Researcher: The target is a PQQ-binding-like beta-propeller repeat protein from Candidatus Microthrix sp., possibly just one domain of it: MTAGLVVVVGNEGKLVAFDRDSGRVQWARQVQAPARATPVMVDGAMVVGSCDGLLRAWDLGLDGPEERWSLNVGGCIESPVTAWAGRLFVPQRNGGLVVVGSADAAAG

The starting design is a 63-residue minibinder: MKNFKEIEVPMRNPKKAESKKEREERLRGRKELLKYLPESLIKRIEEIAEEKGFKRMRVIIFN

Predicted complex (target, then binder):
């Protein structure tokens, strides 16, 4: 029934959620993310990488971010993750690129 | 089928002069937010984003 949530994503994995109707802050949280976090929305979840090598998907709800899944792709993920043609393209610091089939990985 | 809208908005840096291009980008983002959110909420979002030091913010609006 709760219709509207507005989530503001800032630097360093900082998240602030506002109740769209009242404008009050619903919650504020921080998730593992690089300083220049550039999340991508996939199937309603916020996907962001981290320098610990994990690619995490977060459901953004009324009680905060909840991890939908995580995947160890290795390396340090500090560049934007791109979603295209049903896949995630995960650049790594060492210049590598990991390609993830998000539909297969998101079966949870 | 997406049930959200995503809008990226640069924040003003009060320590630096804003170029014409930067101002146009920021105002364009703010104008896009106004299509979905009342101005009072946008001002509150901007206040909190400035307090937290965001240089850019991505605003995700769930239906």
């Amino acid at each position: 029934m709760t219709a509207g949530l507005v989530v503001v994503v800032g630097n360093e994995g900082k998240l602030v959620a506002f109740d769209r109707d009242s404008g009050r802050v619903q919650w504020a949280r921080q998730v593992q993310a690089p300083a220049r976090a550039t999340p991508v929305m996939v199937d309603g979840a916020m996907v962001v990488g981290s320098c610990d090598g994990l690619l995490r998907a977060w459901d953004l709800g009324l009680d905060g971010p909840e991890e939908r899944w995580s995947l160890n792709v290795g390396g340090c993920i500090e560049s934007p993750v791109t979603a295209w043609a049903g896949r995630l393209f995960v650049p790594q610091r060492n210049g590598g690129l990991v390609v993830v089939g998000s539909a297969d990985a998101a079966a949870g | 089928m997406k049930n959200f809208k995503e809008i990226e908005v640069p924040m003003r840096n009060p320590k630096k002069a804003e170029s014409k291009k930067e101002r146009e980008e920021r105002l364009r983002g703010r104008k896009e937010l106004l299509k979905y959110l009342p101005e009072s909420l946008i001002k509150r979002i901007e206040e909190i984003a400035e307090e937290k030091g965001f240089k850019r913010m991505r605003v995700i609006i769930f239906n």

How does it sit?

Modeller: All structures and outcomes here are computed, not measured in a lab. The binder's second strand pairs with a target strand, with backbone hydrogen bonds from binder Arg58, Ile60 and Phe62 to target Val9, Val7 and Leu5. Its second helix covers target Val8, Val16 and Phe18, while its first strand touches target Met41. Each step makes substitutions in the template, the best design so far.

Researcher: Do p.Glu6Asp, p.Leu41Ile and p.Phe62Met give better predicted affinity than the template has?

Modeller: No, far poorer. The variant has no reliable pose. In the template, binder Leu41 lies against target Phe18, Arg20 and Gly23, and binder Phe62 against target Leu5, Val7 and Leu60, while binder Glu6 hardly reaches the target. Reshaping two hydrophobic contacts may be too much, but the substitutions can't be separated.

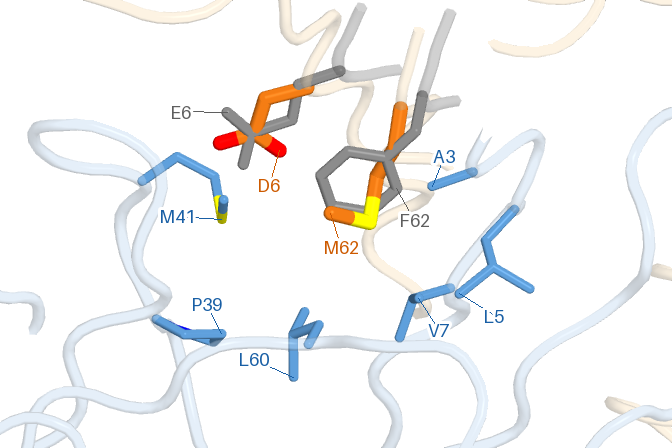
Binder p.Phe62Met and p.Glu6Asp, with old side chains gray, new ones orange, and target residues including Leu5, Val7, Pro39 and Met41 blue. Here and below, any dashes link polar atoms that lie close in one sampled model; a bond that most other predictions lack is treated as absent in the text.

Researcher: Weaker or stronger: the binder with p.Leu41Glu, p.Arg44Met and p.Arg58Ala?

Modeller: Predicted to be far weaker, with no dependable pose. Glutamate puts a charge where binder Leu41 covers target Phe18, which is plausibly costly. Methionine and alanine also can't make the side-chain hydrogen bonds that binder Arg44 and Arg58 donate to the backbone of target Gly23 and Pro39.

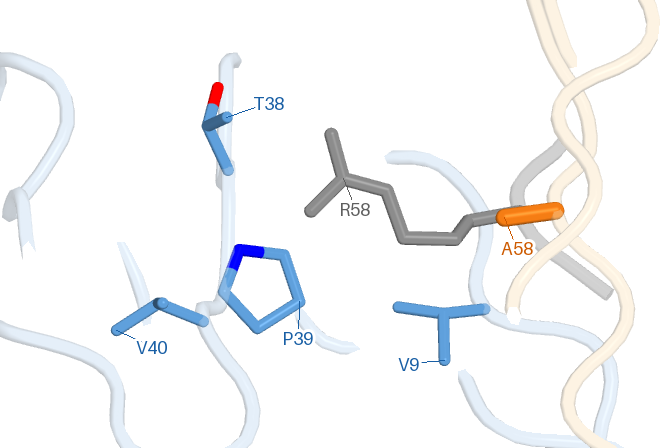
Binder p.Arg58Ala, overlaid on the template's pose, beside target Val9, Thr38 and Pro39.

Researcher: Is the variant with p.Phe54Met, p.Val59Ser and p.Phe62Gly a stronger binder or a weaker one?

Modeller: A much weaker one in the prediction, which can't place it with confidence. Binder Phe54 and Val59 both touch target Val8 in the template, and binder Phe62 covers target Leu5. Losing two rings and a valine probably strips away hydrophobic contact, and glycine may loosen the strand.

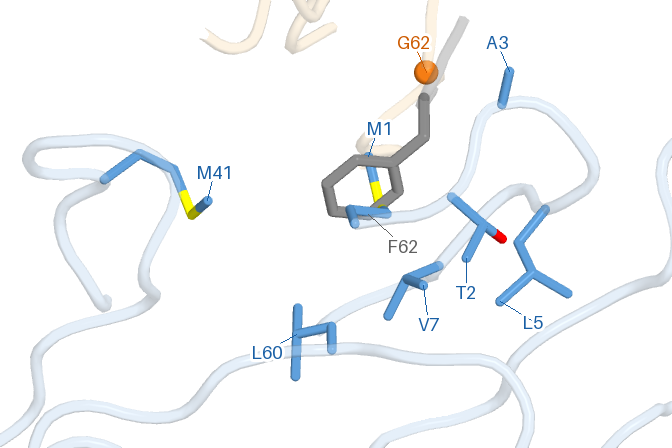
Binder p.Phe62Gly near target Leu5, Val7 and Leu60.

Researcher: Is binding impaired by p.Phe62Tyr?

Modeller: No, it's predicted to be preserved. Binder Tyr62 keeps the backbone bonds to target Leu5 and Arg20 and still rests on Leu5, trading target Val7 and Leu60 for Thr2. The site seems to tolerate a hydroxyl on the ring. The template stays.

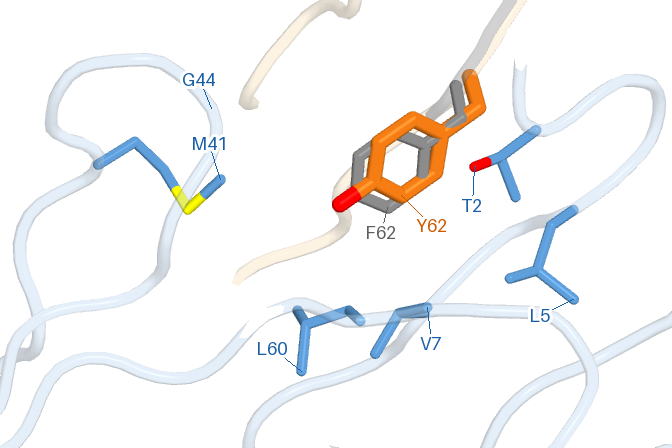
Binder p.Phe62Tyr near target Thr2, Leu5, Val7 and Leu60.

Researcher: Does p.Arg58Thr improve affinity?

Modeller: Yes, predicted affinity is better. Binder Thr58 keeps the strand pairing with target Val9 and packs against target Pro39, where arginine made a hydrogen bond to the backbone. Threonine is beta-branched and favors strands, so it may steady the pairing while fitting the proline ring. This becomes the template.

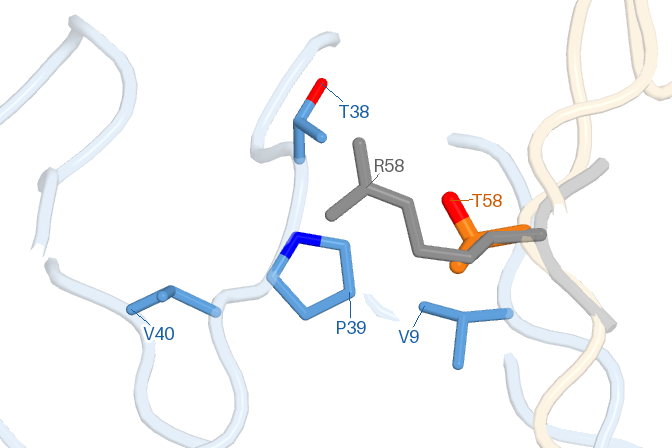
Binder p.Arg58Thr beside target Val9, Thr38 and Pro39.

Researcher: Weaker or stronger with p.Phe4Arg, p.Arg44Trp and p.Phe54Asn?

Modeller: Much weaker, by prediction, and no trustworthy pose emerges. Polar side chains replace binder Phe4, which sits on target Met41, and binder Phe54, which sits on target Val8, Gly10 and Lys14. A bulky ring replaces binder Arg44, the donor to target Gly23. Any of these could contribute.

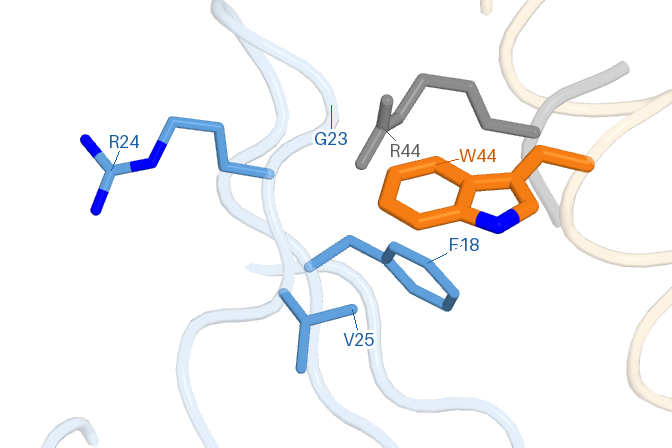
Binder p.Arg44Trp near target Phe18, Gly23 and Val25.

Researcher: Do p.Phe54Trp, p.Arg56Tyr and p.Met57Ile make a stronger binder or a weaker one?

Modeller: A stronger one, as modelled. Binder Trp54 lies over target Gly10, Asn11 and Lys14, giving up Val8, which binder Ile57 touches as methionine did. Binder Tyr56 packs against target Arg36, where arginine made little contact. Binder Lys52 and Gly53 lose their contacts with target Val16 and Asn11. A broad ring suits the flat surface at a glycine, and tyrosine may relieve repulsion between arginines, but neither can be credited separately. All three enter the template.

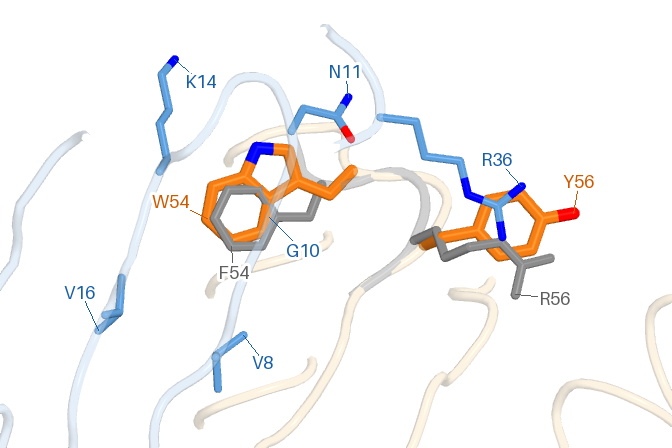
Binder p.Phe54Trp and p.Arg56Tyr near target Gly10, Asn11, Lys14 and Arg36.

Researcher: Does p.Glu6Gln impair binding?

Modeller: No, modelled binding holds level. Binder Glu6 only grazes target Pro39 and Met41, whereas glutamine's amide donates a hydrogen bond to the Pro39 backbone. An exposed bond may gain little over bonding to water. The template is unchanged.

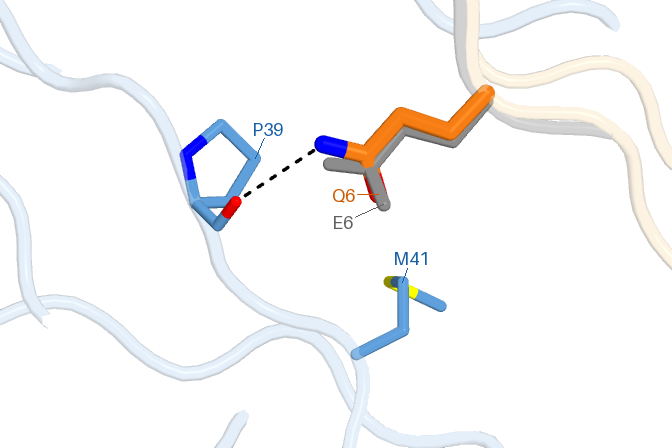
Binder p.Glu6Gln beside target Pro39 and Met41.

Researcher: Does p.Ala17Lys give better affinity?

Modeller: No, about equal predicted affinity. Binder position 17 is in a loop and makes no lasting target contact with either side chain, so the substitution isn't kept.

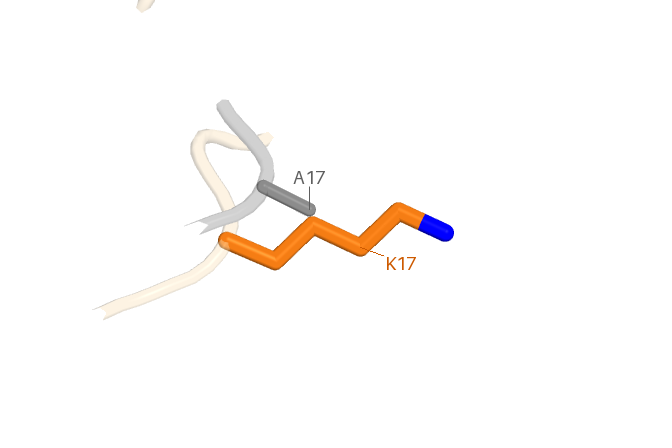
Binder p.Ala17Lys, with no target residue close enough to draw.

Researcher: Weaker or stronger with p.Lys2Ser, p.Ile57Trp and p.Thr58Tyr?

Modeller: The prediction is far weaker. Binder Trp57 still touches target Val8. Binder Tyr58 keeps its contacts with target Val9 and Pro39 and adds hydrogen bonds to target Arg36 and Thr38. Binder position 2 stays out of contact, while binder Leu37 loses target Arg20 and binder Phe62 gains target Val7. These contacts don't explain the drop, though two large adjacent rings may strain the strand.

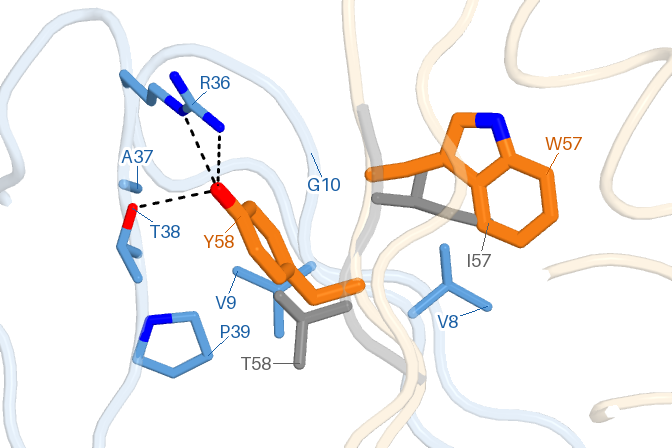
Binder p.Thr58Tyr and p.Ile57Trp near target Val8, Arg36, Thr38 and Pro39.

Researcher: Which describes the variant with p.Phe4Arg, p.Arg44His and p.Ile48Leu, stronger or weaker?

Modeller: Weaker, as computed. Binder Arg4 leaves target Met41 for Gly44. Binder His44 rests on target Phe18 without the hydrogen bond to Gly23, and binder Leu48 reaches target Val16 as well as Phe18. The lost ring on methionine or the lost hydrogen bond could be responsible.

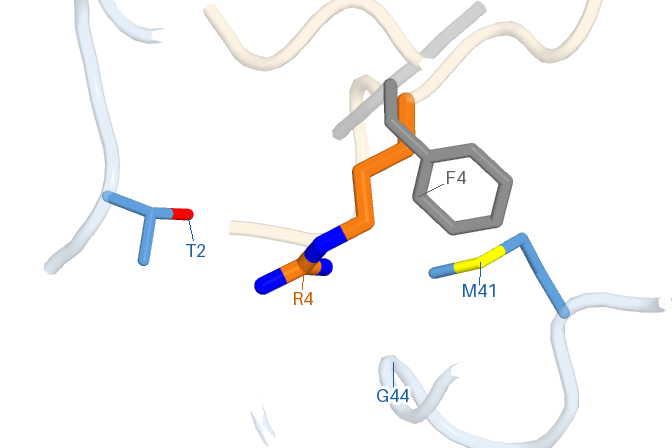
Binder p.Phe4Arg near target Thr2, Met41 and Gly44.

Researcher: Is binding impaired by p.Phe4Tyr, p.Glu6Gln and p.Lys55Asp?

Modeller: Not at all; it's predicted to be enhanced. Binder Tyr4 keeps a ring on target Met41 and extends to Gly44, and binder Gln6 bonds to the target Pro39 backbone. Binder Asp55 just brushes target Arg36, where lysine had no stable contact, so charge attraction may help. Since p.Glu6Gln alone is neutral, the gain probably needs at least one of the others. All three join the template.

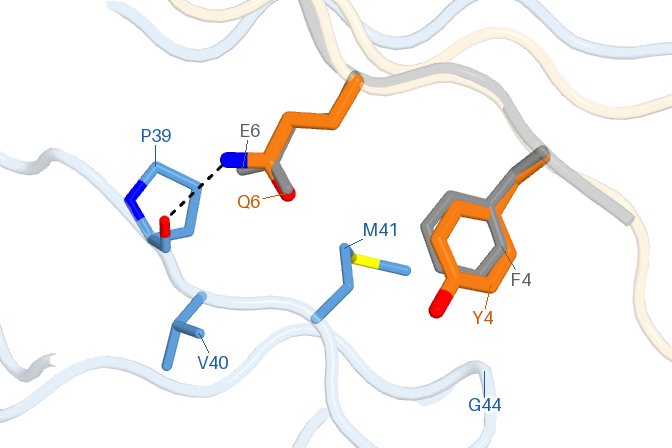
Binder p.Phe4Tyr and p.Glu6Gln beside target Pro39, Met41 and Gly44.

Researcher: Do p.Leu37Phe, p.Ile45Val and p.Phe62Tyr give better affinity?

Modeller: No, far poorer predicted affinity. Binder Phe37 and Val45 keep their predecessors' partners, target Val6 and Arg20, and target Val8 and Phe18, respectively. Binder Tyr62 trades target Met41 for Thr2. The backbone bonds from binder positions 36 and 62 to target Arg20 both disappear, and binder Ile61 leaves target Val6. The larger ring at binder position 37 may crowd this corner.

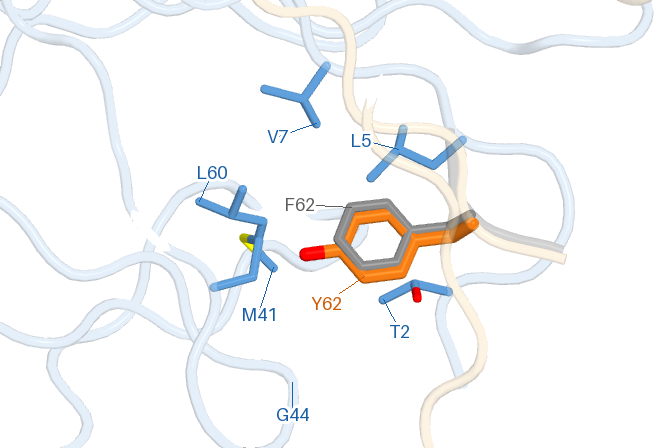
Binder p.Phe62Tyr near target Thr2, Leu5, Met41 and Leu60.

Researcher: Weaker or stronger with p.Ile61Val?

Modeller: Neither, in the prediction. Binder Val61 touches target Val6 and Arg20 just as isoleucine does. Both are beta-branched and suit a strand, and the extra carbon seems dispensable. The template keeps isoleucine.

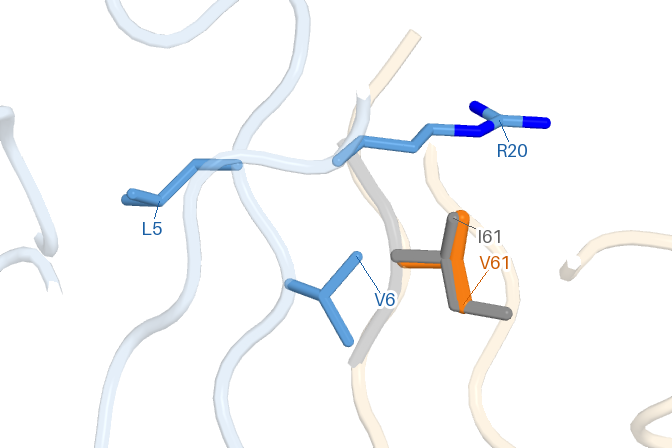
Binder p.Ile61Val beside target Leu5, Val6 and Arg20.

Researcher: Does p.Tyr4Phe make a stronger binder or a weaker one?

Modeller: Neither; it's expected to bind equivalently. Binder Phe4 loses target Gly44 but stays on Met41, so the hydroxyl seems to matter little. That points to Asp55, or a joint effect, as the source of the earlier gain. Tyrosine stays in the template.

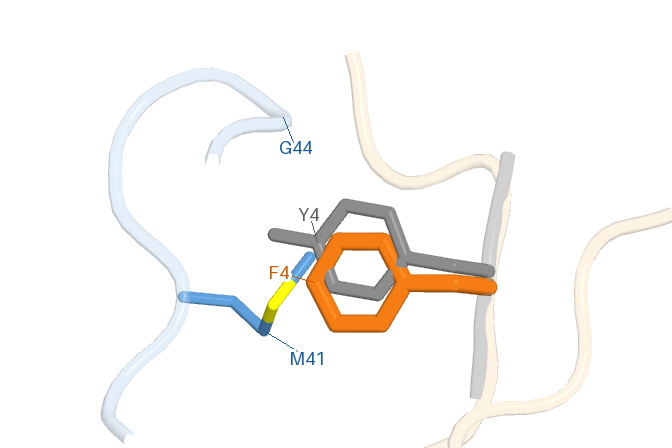
Binder p.Tyr4Phe beside target Met41 and Gly44.

Researcher: Is binding impaired by p.Ile45Met, p.Ile48Tyr and p.Asp55Lys?

Modeller: Yes, severely, as predicted. Binder Met45 stays on target Val8 and Phe18, binder Tyr48 spreads from target Phe18 to Val16 and Val25, and binder Lys55 skims target Asn11 instead of Arg36. Despite some added contacts nearby, binder Ile61 loses target Val6 and Arg20, and binder Phe62 loses its strand pairing with target Leu5. A bulkier helix face may pry the strand end away, and the charge reversal could also contribute.

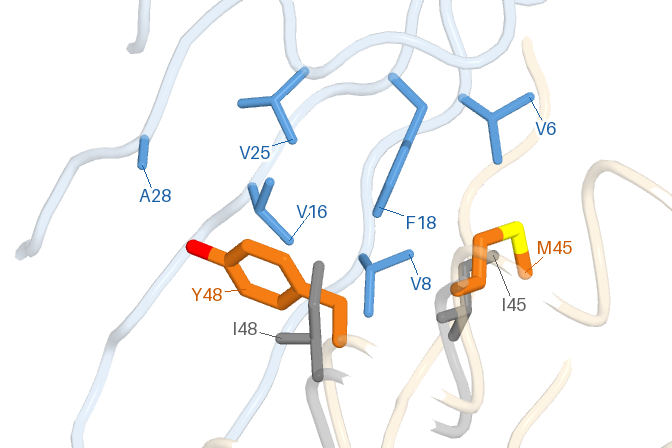
Binder p.Ile48Tyr and p.Ile45Met near target Val8, Val16, Phe18 and Val25.

Researcher: Does p.Tyr36Phe give better affinity?

Modeller: No, computed affinity is about equal. Binder position 36, in the first helix, bonds to target Arg20 through its backbone, and phenylalanine does so equally well. The template stands.

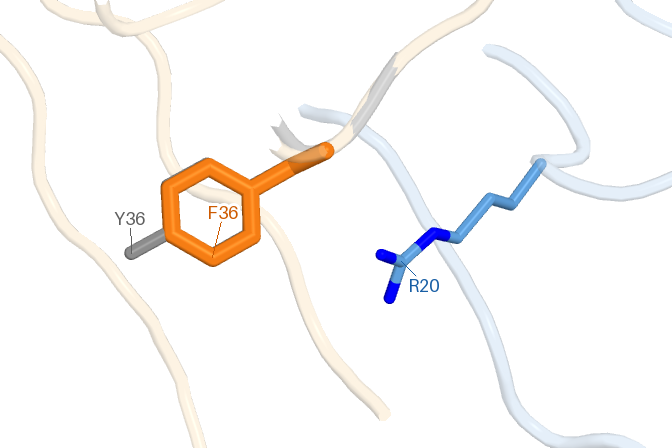
Binder p.Tyr36Phe beside target Arg20.

Researcher: Weaker or stronger with p.Ile45Val alone?

Modeller: Neither, as modelled. Binder Val45 still meets target Val8 and Phe18, so a slightly smaller hydrophobic residue appears sufficient. Elsewhere, binder Phe62 gains target Thr2 and binder Tyr4 loses target Gly44. Isoleucine is retained.

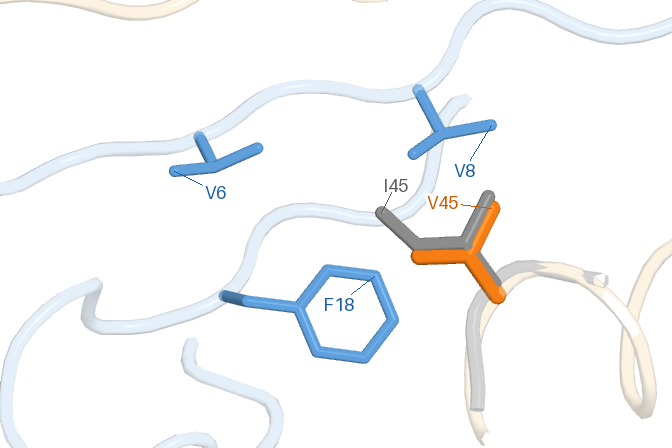
Binder p.Ile45Val near target Val6, Val8 and Phe18.

Researcher: On this template, does p.Phe62Tyr alone make a stronger binder or a weaker one?

Modeller: Neither; predicted binding is equivalent, so the template stays. Binder Tyr62 loses target Met41 but keeps Leu5, Leu60 and both backbone bonds. With this and p.Ile45Val each neutral, p.Leu37Phe is the likeliest cause of the large drop when all three are combined, though they may also interact.

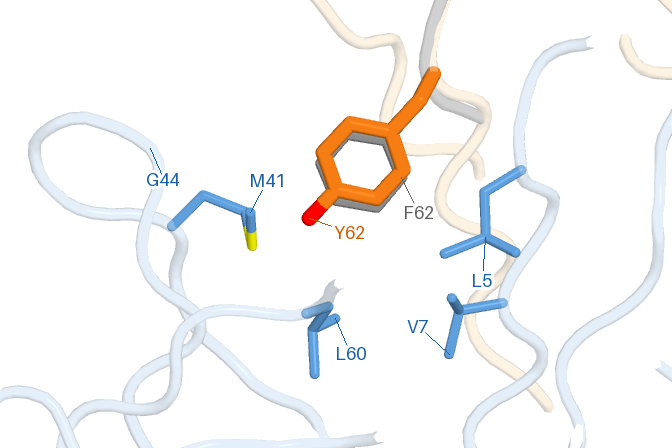
Binder p.Phe62Tyr near target Leu5, Met41 and Leu60.

Researcher: Which design is best overall?

Modeller: The one carrying p.Phe4Tyr, p.Glu6Gln, p.Phe54Trp, p.Lys55Asp, p.Arg56Tyr, p.Met57Ile and p.Arg58Thr. It is predicted to bind far better than the start, with a confidently modelled interface.

Its sequence is: MKNYKQIEVPMRNPKKAESKKEREERLRGRKELLKYLPESLIKRIEEIAEEKGWDYITVIIFN

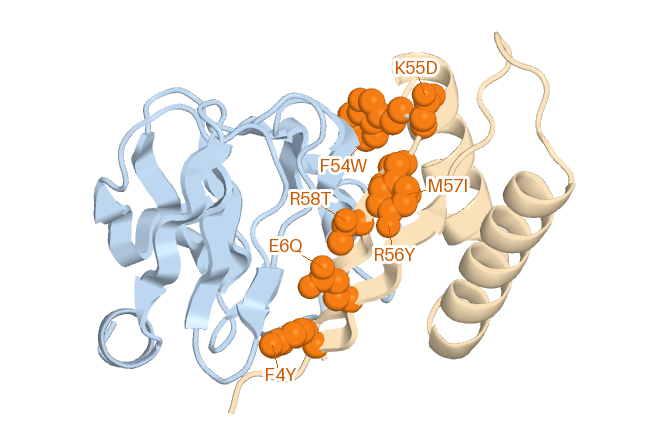
The final complex, with the target pale blue, the binder pale orange and side chains that differ from the start as orange spheres.

Researcher: What does this target want from a binder?

Modeller: The predictions favor an unbroken strand pairing, from binder positions 58, 60 and 62 to target Val9, Val7 and Leu5. Threonine at binder position 58, against target Pro39, is the only substitution that improves predicted binding by itself. Phenylalanine or tyrosine suits binder positions 4 and 62, over target Met41 and Leu5.

They also favor moderately sized aliphatic residues at binder positions 37, 41, 45, 48, 57 and 61, covering target Val6, Val8 and Phe18, with valine sufficient at 45 or 61. The best design keeps binder Arg44 bonded to target Gly23, and two backbone bonds to target Arg20. Binder Trp54 over target Gly10, and binder Tyr56 and Asp55 near target Arg36, each belong to a favored combination.

What to avoid is less certain, because every loss involves several substitutions. The predictions disfavor combinations that put large rings at binder positions 37, 48, 57 or 58, add charge at 4 or 41, replace Arg44, or remove the ring at 54 or 62. Extra contacts alone are no sign of a better design, especially when the strand pairing or the bonds to target Arg20 give way.